# Minibinder designs against a Paenibacillus manganese transport regulator

The target was the manganese transport regulator from an unclassified Paenibacillus.

Target sequence: MKLSPTMEDYLETVFLLSQEGAGARLSDIADKVGVTKASANRAVATLSSLRLVQKEHYKEIHLTPEGLAYANRIVHKHEVIKQFFMNVLLVDADIAEQDACMIEHVISSDSVRAMQQFVTNTPASNAPRSIRTNPNAD

Starting binder: MSSSRESFSRSADRIVRILIGLAEGKASPEAIEEAEELLREASEEDDKAIEALYRILKRILERAKQ

This is the structural model for those sequences.
Amino acid sequence: MKLSPTMEDYLETVFLLSQEGAGARLSDIADKVGVTKASANRAVATLSSLRLVQKEHYKEIHLTPEGLAYANRIVHKHEVIKQFFMNVLLVDADIAEQDACMIEHVISSDSVRAMQQFVTNTPASNAPRSIRTNPNAD
Amino acid sequence: MSSSRESFSRSADRIVRILIGLAEGKASPEAIEEAEELLREASEEDDKAIEALYRILKRILERAKQ
């Protein structure tokens, strides 16, 4: 299953706003994405129908295990792309961050893997990501 | 007119492959020509990610030619 880039942005936003035990609030998702609450609510309903998030009563939206796994893949792509642009192509950090945010939604895992072989100080560990928020995403 | 997300993914992957080639060893004449051809193929696309990749490719290509 592959989300649209827009839906991936929403899922990643839930990831970034979530903390251990706490979910994201709809108003915060809307503010972070830069949309109306109505648009954010429709996107959350779509993610819920795909079982990537779970709506709590009234106020909090949580990642399911599948949603968290998906979000971790997006964050991983972001980090690899950013590091490749900065360390291999010598692109300024601010530009690399902005461009990685856009590119992570359209680039294949094969291309990310190819970039990764050139990234200096690439982590050797392939340990599963924690179910918590990504400490490096903030 | 390009309209499919699969088309954009293939374009992004192609640009990335060229960028890796330019980074690996120097701008061989073949890598430079492929990059220049790709930039000539660039069009007014609405996809911001592809535009970002073209911008980076152009910058790296200019560096490689100096």
């Amino acid at each position: 299953m592959k989300l649209s880039p827009t839906m991936e942005d929403y899922l990643e936003t839930v990831f970034l706003l979530s903390q251990e035990g706490a979910g994201a609030r709809l108003s915060d998702i809307a503010d972070k994405v830069g949309v109306t609450k109505a648009s954010a609510n429709r996107a959350v309903a779509t993610l819920s129908s795909l079982r990537l998030v779970q709506k709590e009563h009234y106020k909090e939206i949580h990642l399911t295990p599948e949603g968290l796994a998906y979000a971790n893949r997006i964050v991983h792509k972001h980090e690899v792309i950013k590091q490749f642009f900065m360390n291999v192509l010598l692109v300024d950090a601010d530009i690399a961050e902005q461009d990685a945010c856009m590119i992570e939604h359209v680039i294949s895992s094969d291309s990310v893997r190819a970039m990764q072989q050139f990234v200096t100080n690439t982590p050797a560990s392939n340990a599963p990501r924690s179910i918590r928020t990504n400490p490096n995403a903030d | 007119m390009s309209s499919s997300r699969e088309s954009f993914s293939r374009s992004a992957d192609r640009i990335v492959r060229i960028l890796i080639g330019l980074a690996e060893g120097k701008a061989s004449p073949e890598a430079i020509e492929e990059a220049e051809e790709l930039l000539r193929e660039a069009s007014e696309e609405d996809d911001k990610a592809i535009e970002a990749l073209y911008r980076i490719l152009k910058r790296i290509l200019e560096r490689a030619k100096q």

All structures and binding effects here were model predictions, and experiments might show something different.

## The faces of helices 1 and 3

The first candidate had glutamate in place of the binder's Leu19, which lay against target Leu89, and aspartate in place of Lys48, which grazed target Met102. With both applied, predicted binding weakened sharply, and the model found no reliable docking. Carboxylates may have suited these nonpolar neighbors poorly, though neither change was tested alone.

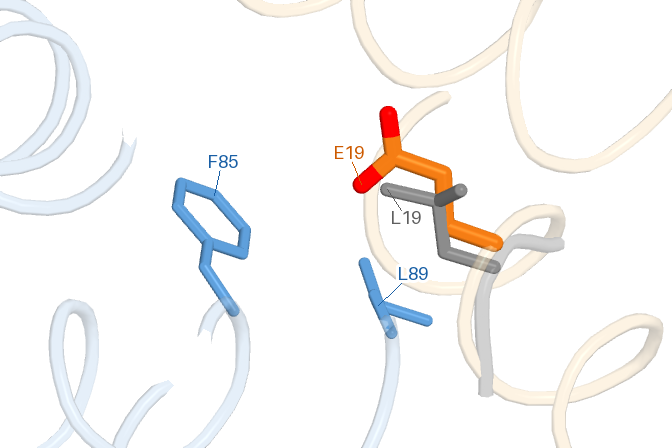
Glutamate in place of Leu19 near target Phe85 and Leu89, with the old side chain gray, the new one orange and target residues blue. Here and below, any dashes link polar atoms that lie close in one sampled model; the description keeps to bonds found in a majority of the models.

Next came phenylalanine in place of Arg5, which brushed target Ser4 and Pro5 from helix 1. Our calculations indicated that this was about neutral toward complex formation. The ring rested on target Pro5, apparently adding little, and the starting design stayed.

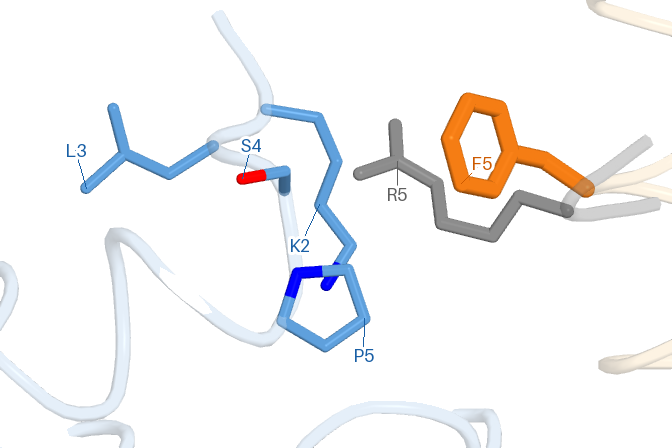
Phenylalanine in place of Arg5, beside target Lys2, Ser4 and Pro5.

Phenylalanine in place of Arg5 was then paired with asparagine in place of Asp13, which hydrogen-bonded to the target's Ser108 backbone and its Ser108 and Ser111 side chains. Judged against the starting design, the pair conferred greatly diminished predicted binding. The complex became uncertain, and since phenylalanine alone had been neutral, suspicion fell on asparagine.

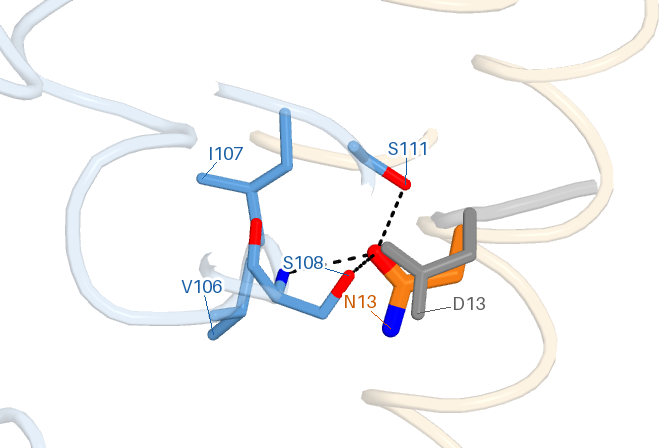
Asparagine in place of Asp13, near target Ser108 and Ser111.

Another candidate combined glutamate in place of Asp47, a loop residue without steady target contact, with leucine in place of Ala49, which met target Met102 and Val106. These changes rendered the binder far less potent in the model. No dependable placement emerged; leucine may have crowded a space sized for alanine.

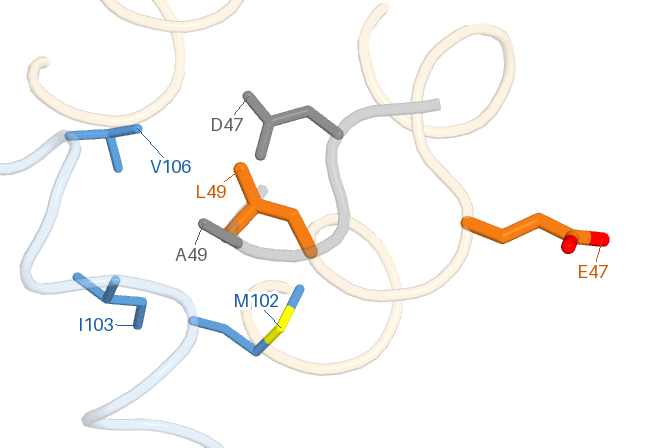
Leucine in place of Ala49 and glutamate in place of Asp47, with target Met102, Ile103 and Val106.

Tryptophan was tried in place of Ser9, which hydrogen-bonded to the backbone of target Val106. As a result, predicted affinity decreased. The ring touched target Pro5 and Val106, but the hydrogen bond disappeared, as did binder Val16's contact with target Ile107. Added bulk seemed a poor trade for the small polar group.

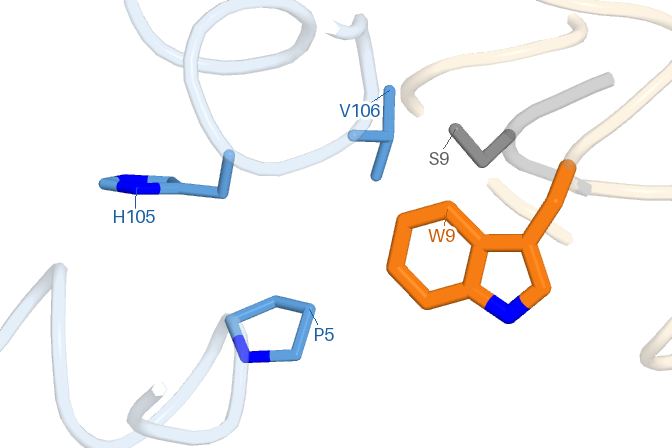
Tryptophan in place of Ser9, near target Pro5, His105 and Val106.

The next candidate carried tyrosine in place of the lightly engaged Arg5 and glycine in place of the serine-binding Asp13. Basically, this pushed computed binding far downward, leaving no trustworthy complex. Glycine removed the carboxylate and could have loosened the helix, although tyrosine's share was unknown.

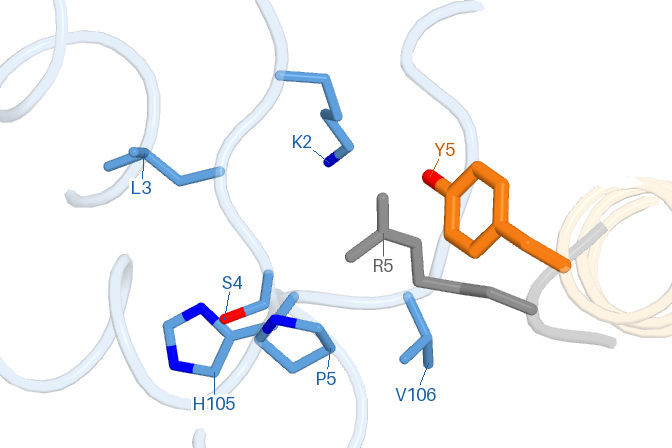
Tyrosine in place of Arg5, near target Lys2, Pro5 and Val106.

## The loop after helix 1

Proline went in place of Lys26, which had no steady contact with the target. With this change, predicted binding strengthened, and the candidate became the best design so far. Proline made no steady contact either, although binder Arg59 gained a hydrogen bond to the target's Leu90 backbone. A stiffer loop may have helped position the helices, but the contacts did not establish that.

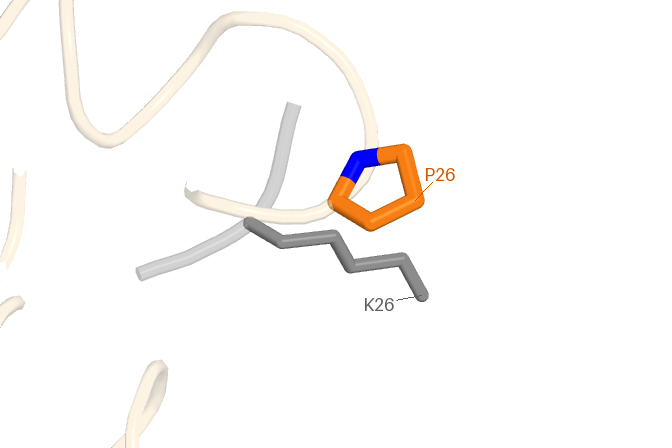
Proline in place of Lys26, with no target residue close enough to draw.

## The Phe84 patch and the serine pair

Methionine was put in place of Ile20, which sat against target Phe84 and Ala114. Our calculations indicated that this favored complex formation, and it was carried forward. Methionine kept those neighbors and also reached target Met115 and Phe118, though Arg59's new hydrogen bond vanished. The flexible side chain probably filled this hydrophobic patch better.

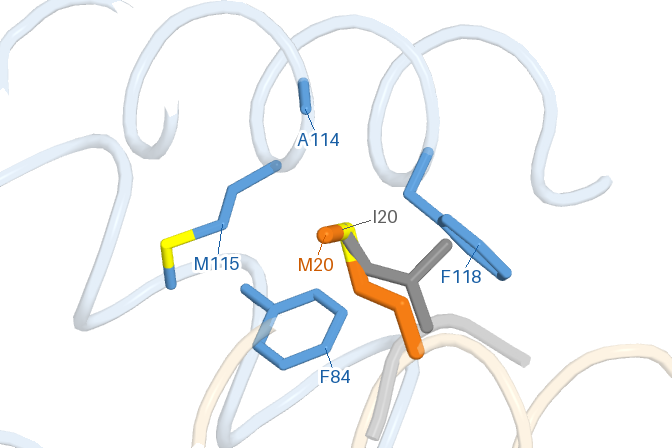
Methionine in place of Ile20, among target Phe84, Ala114, Met115 and Phe118.

Asparagine in place of Asp13, the partner of target Ser108 and Ser111, was now tested alone. Judged against the best design so far, it conferred much poorer predicted binding. The hydrogen bonds survived, while close packing with Ser108 and binder Ala52's contact with target Asp99 were lost. The carboxylate itself seemed to matter, perhaps because a charged acceptor holds hydroxyl and backbone NH groups more firmly than an amide does.

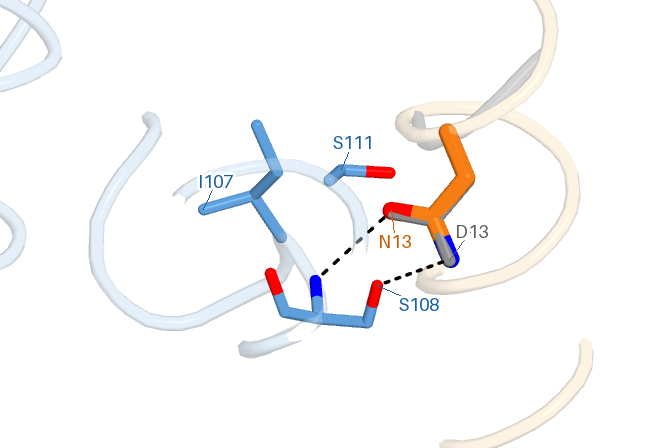
Asparagine in place of Asp13, beside target Ile107, Ser108 and Ser111.

The following candidate joined leucine in place of Met20, on the Phe84 patch, with alanine in place of Ile56, which touched target Phe85 and Asp99. The pair made the binder more potent in the model, and both changes were kept. Leucine preserved methionine's contacts, while alanine retained only Phe85. Binder Val16 gained target Ser111, Ala52 gained Ile103, and Arg59 bonded to the target's Leu89 backbone. Less bulk may have let the helices settle closer, but neither change could be credited separately.

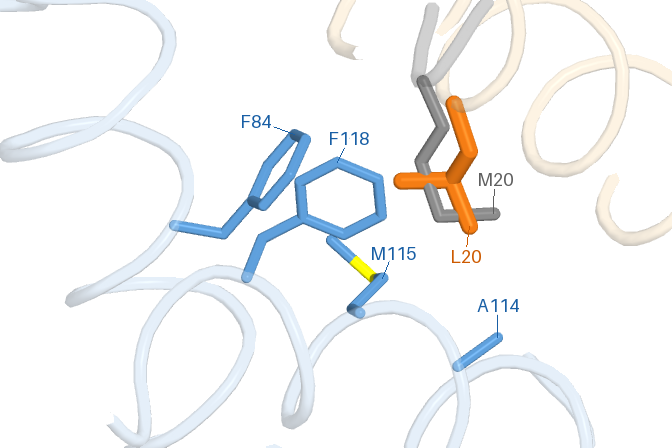
Leucine in place of Met20, among target Phe84, Ala114, Met115 and Phe118.

## The middle and edges of the interface

Asparagine was placed instead of Leu53, which leaned on target Ile103 from helix 3. As a result, predicted affinity fell steeply, and the binder could not be placed reliably. A polar amide was probably a poor substitute in this hydrophobic contact.

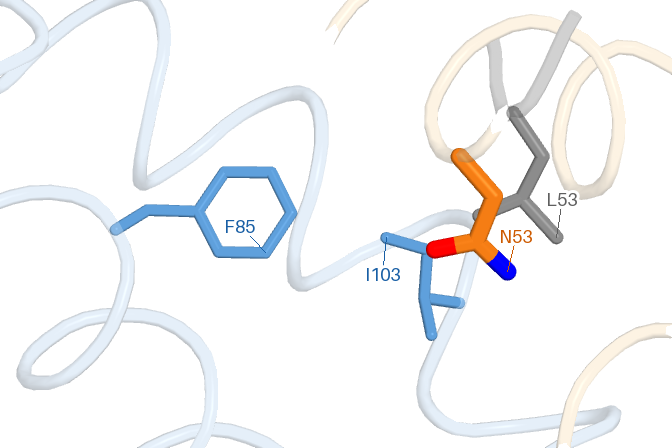
Asparagine in place of Leu53, near target Phe85 and Ile103.

The next changes were lysine in place of Arg5, by then without steady contact; arginine in place of Leu20, on the Phe84 patch; and glutamine in place of Arg55, which formed a salt bridge with target Asp99. Together they drove computed binding far downward, with no credible docking. Charge in the hydrophobic patch and removal of the salt bridge were both plausible causes.

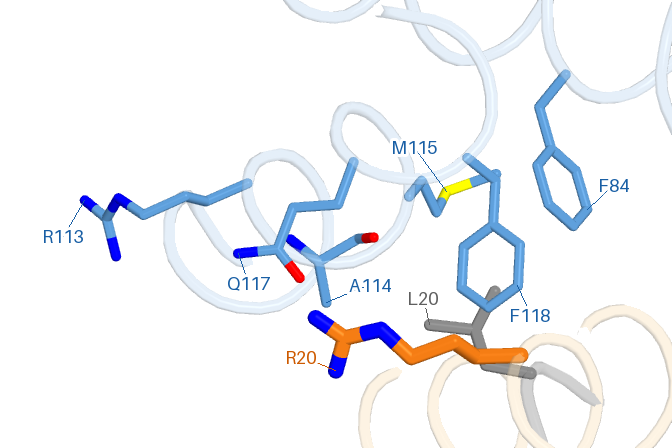
Arginine in place of Leu20, overlaid on the earlier design's pose near target Phe84, Ala114, Met115 and Phe118.

Another candidate had phenylalanine in place of the unengaged Arg5, isoleucine in place of Phe8, which skimmed target Val106, and isoleucine in place of Arg63, which hydrogen-bonded to the backbones of target Val88 and Leu89. With these applied, predicted binding strengthened, giving a new best design so far. Phe5 met target Lys2 and Pro5, Ile8 settled on Val106, and Ile63 on Leu89. Binder Arg59 also moved against Leu89, leaving target Val91. Better nonpolar coverage at both ends probably helped, though phenylalanine alone had earlier been neutral.

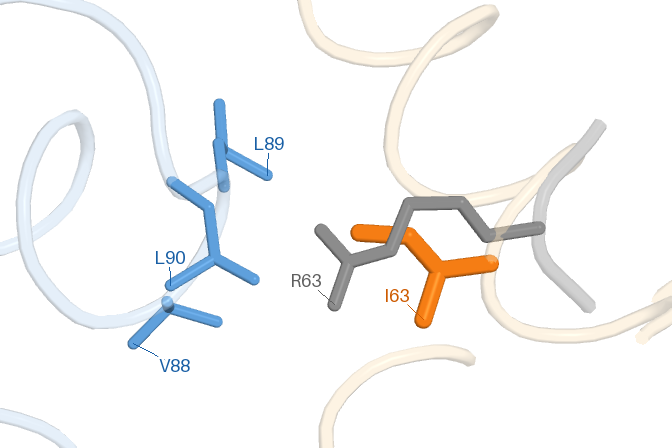
Isoleucine in place of Arg63, beside target Val88, Leu89 and Leu90.

Then came phenylalanine in place of Leu20, on the Phe84 patch; valine in place of Ala52, against target Asp99 and Ile103; and leucine in place of Arg59, which touched and hydrogen-bonded to target Leu89. Our calculations indicated that these disfavored complex formation. Phe20 kept the same neighbors and Val52 added target Phe85 and Met102, but Leu59 only grazed target Val91, and binder Val16 lost target Ser111. Crowding or the missing hydrogen bond may have outweighed the added contacts.

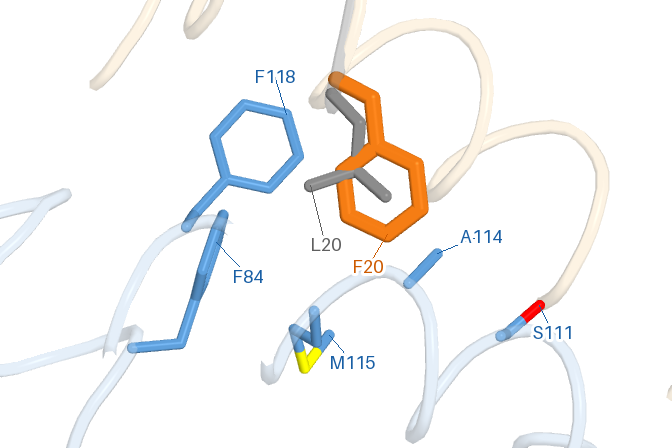
Phenylalanine in place of Leu20, among target Phe84, Ala114, Met115 and Phe118.

The next candidate had glutamate in place of Val16, which nestled among target Ile107, Ser111 and Met115; glutamine in place of Ala23, against target Phe118; and lysine in place of Arg55, the partner of target Asp99. Judged against the best design so far, it showed greatly diminished predicted binding and no convincing bound arrangement. Burying glutamate seemed the likeliest cause, though it was not isolated.

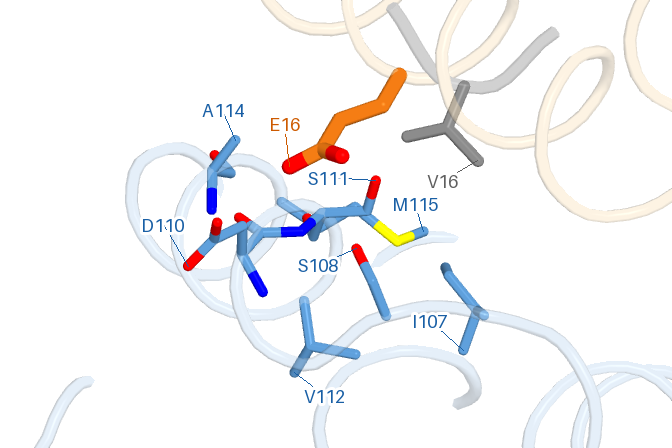
Glutamate in place of Val16, overlaid on the earlier design's pose near target Ile107, Ser111 and Met115.

Phenylalanine in place of Leu53, against target Ile103, was combined with asparagine in place of the salt-bridging Arg55. The model rated this binder far less potent. Phe53 still reached Ile103, but Asn55 made no steady contact, and binder Ala49 lost its hold on Ile103. The broken salt bridge, the larger ring or both may have been responsible.

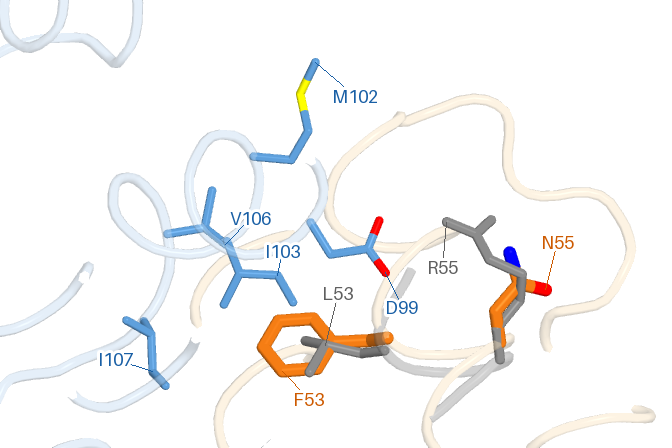
Phenylalanine in place of Leu53 and asparagine in place of Arg55, near target Asp99, Met102 and Ile103.

Tryptophan in place of the serine-binding Asp13 was tried with glycine in place of Ala49, which touched target Met102, Ile103 and Val106. As a result, predicted affinity dropped sharply. Trp13 lay against target Asp110 and Ser111 without the hydrogen bonds, Gly49 only skimmed its neighbors, and binder Val16 lost target Met115. Both polar anchoring and close packing appeared to suffer.

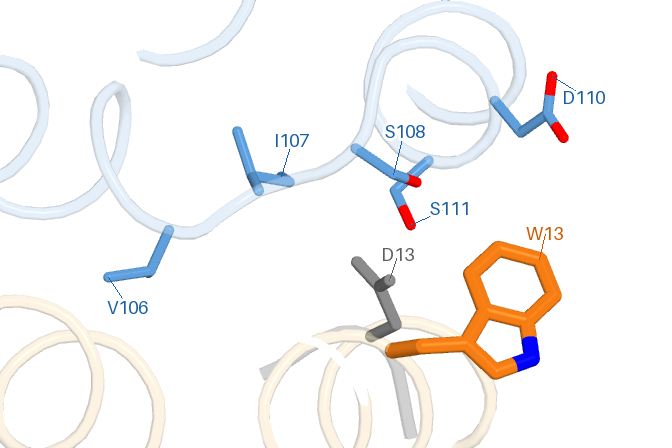
Tryptophan in place of Asp13, near target Ser108, Asp110 and Ser111.

## The whole interface

The best design overall carried Phe5, Ile8, Leu20, Pro26, Ala56 and Ile63. Its interface was modelled with confidence, and its predicted binding was far better than the starting design's.

Final binder: MSSSFESISRSADRIVRILLGLAEGPASPEAIEEAEELLREASEEDDKAIEALYRALKRILEIAKQ

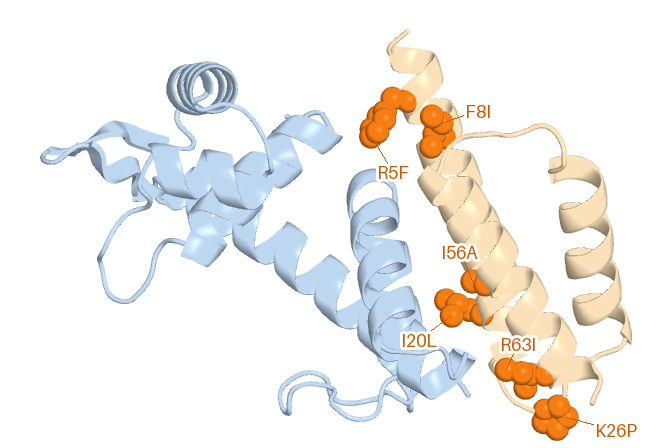
The final complex, with the target pale blue, the binder pale orange and side chains that differ from the start as orange spheres.

On helix 1, the predictions favored aspartate at position 13 for target Ser108 and Ser111, and serine at 9 for the Val106 backbone. They favored nonpolar Val16 against target Ile107 and Met115, and leucine or methionine at 20 on the patch of Phe84, Ala114, Met115 and Phe118.

On helix 3, the favored design held alanines at 49, 52 and 56, Leu53 against target Ile103, Arg55 paired with Asp99, and Arg59 at the Leu89 backbone. Nonpolar residues at binder positions 5, 8 and 63 helped as a group, and proline helped at loop position 26.

The predictions argued most directly against asparagine at 13 or 53 and tryptophan at 9. Combined changes also cautioned against charge at 16, 19 or 20, resizing Ala49, and giving up Arg55.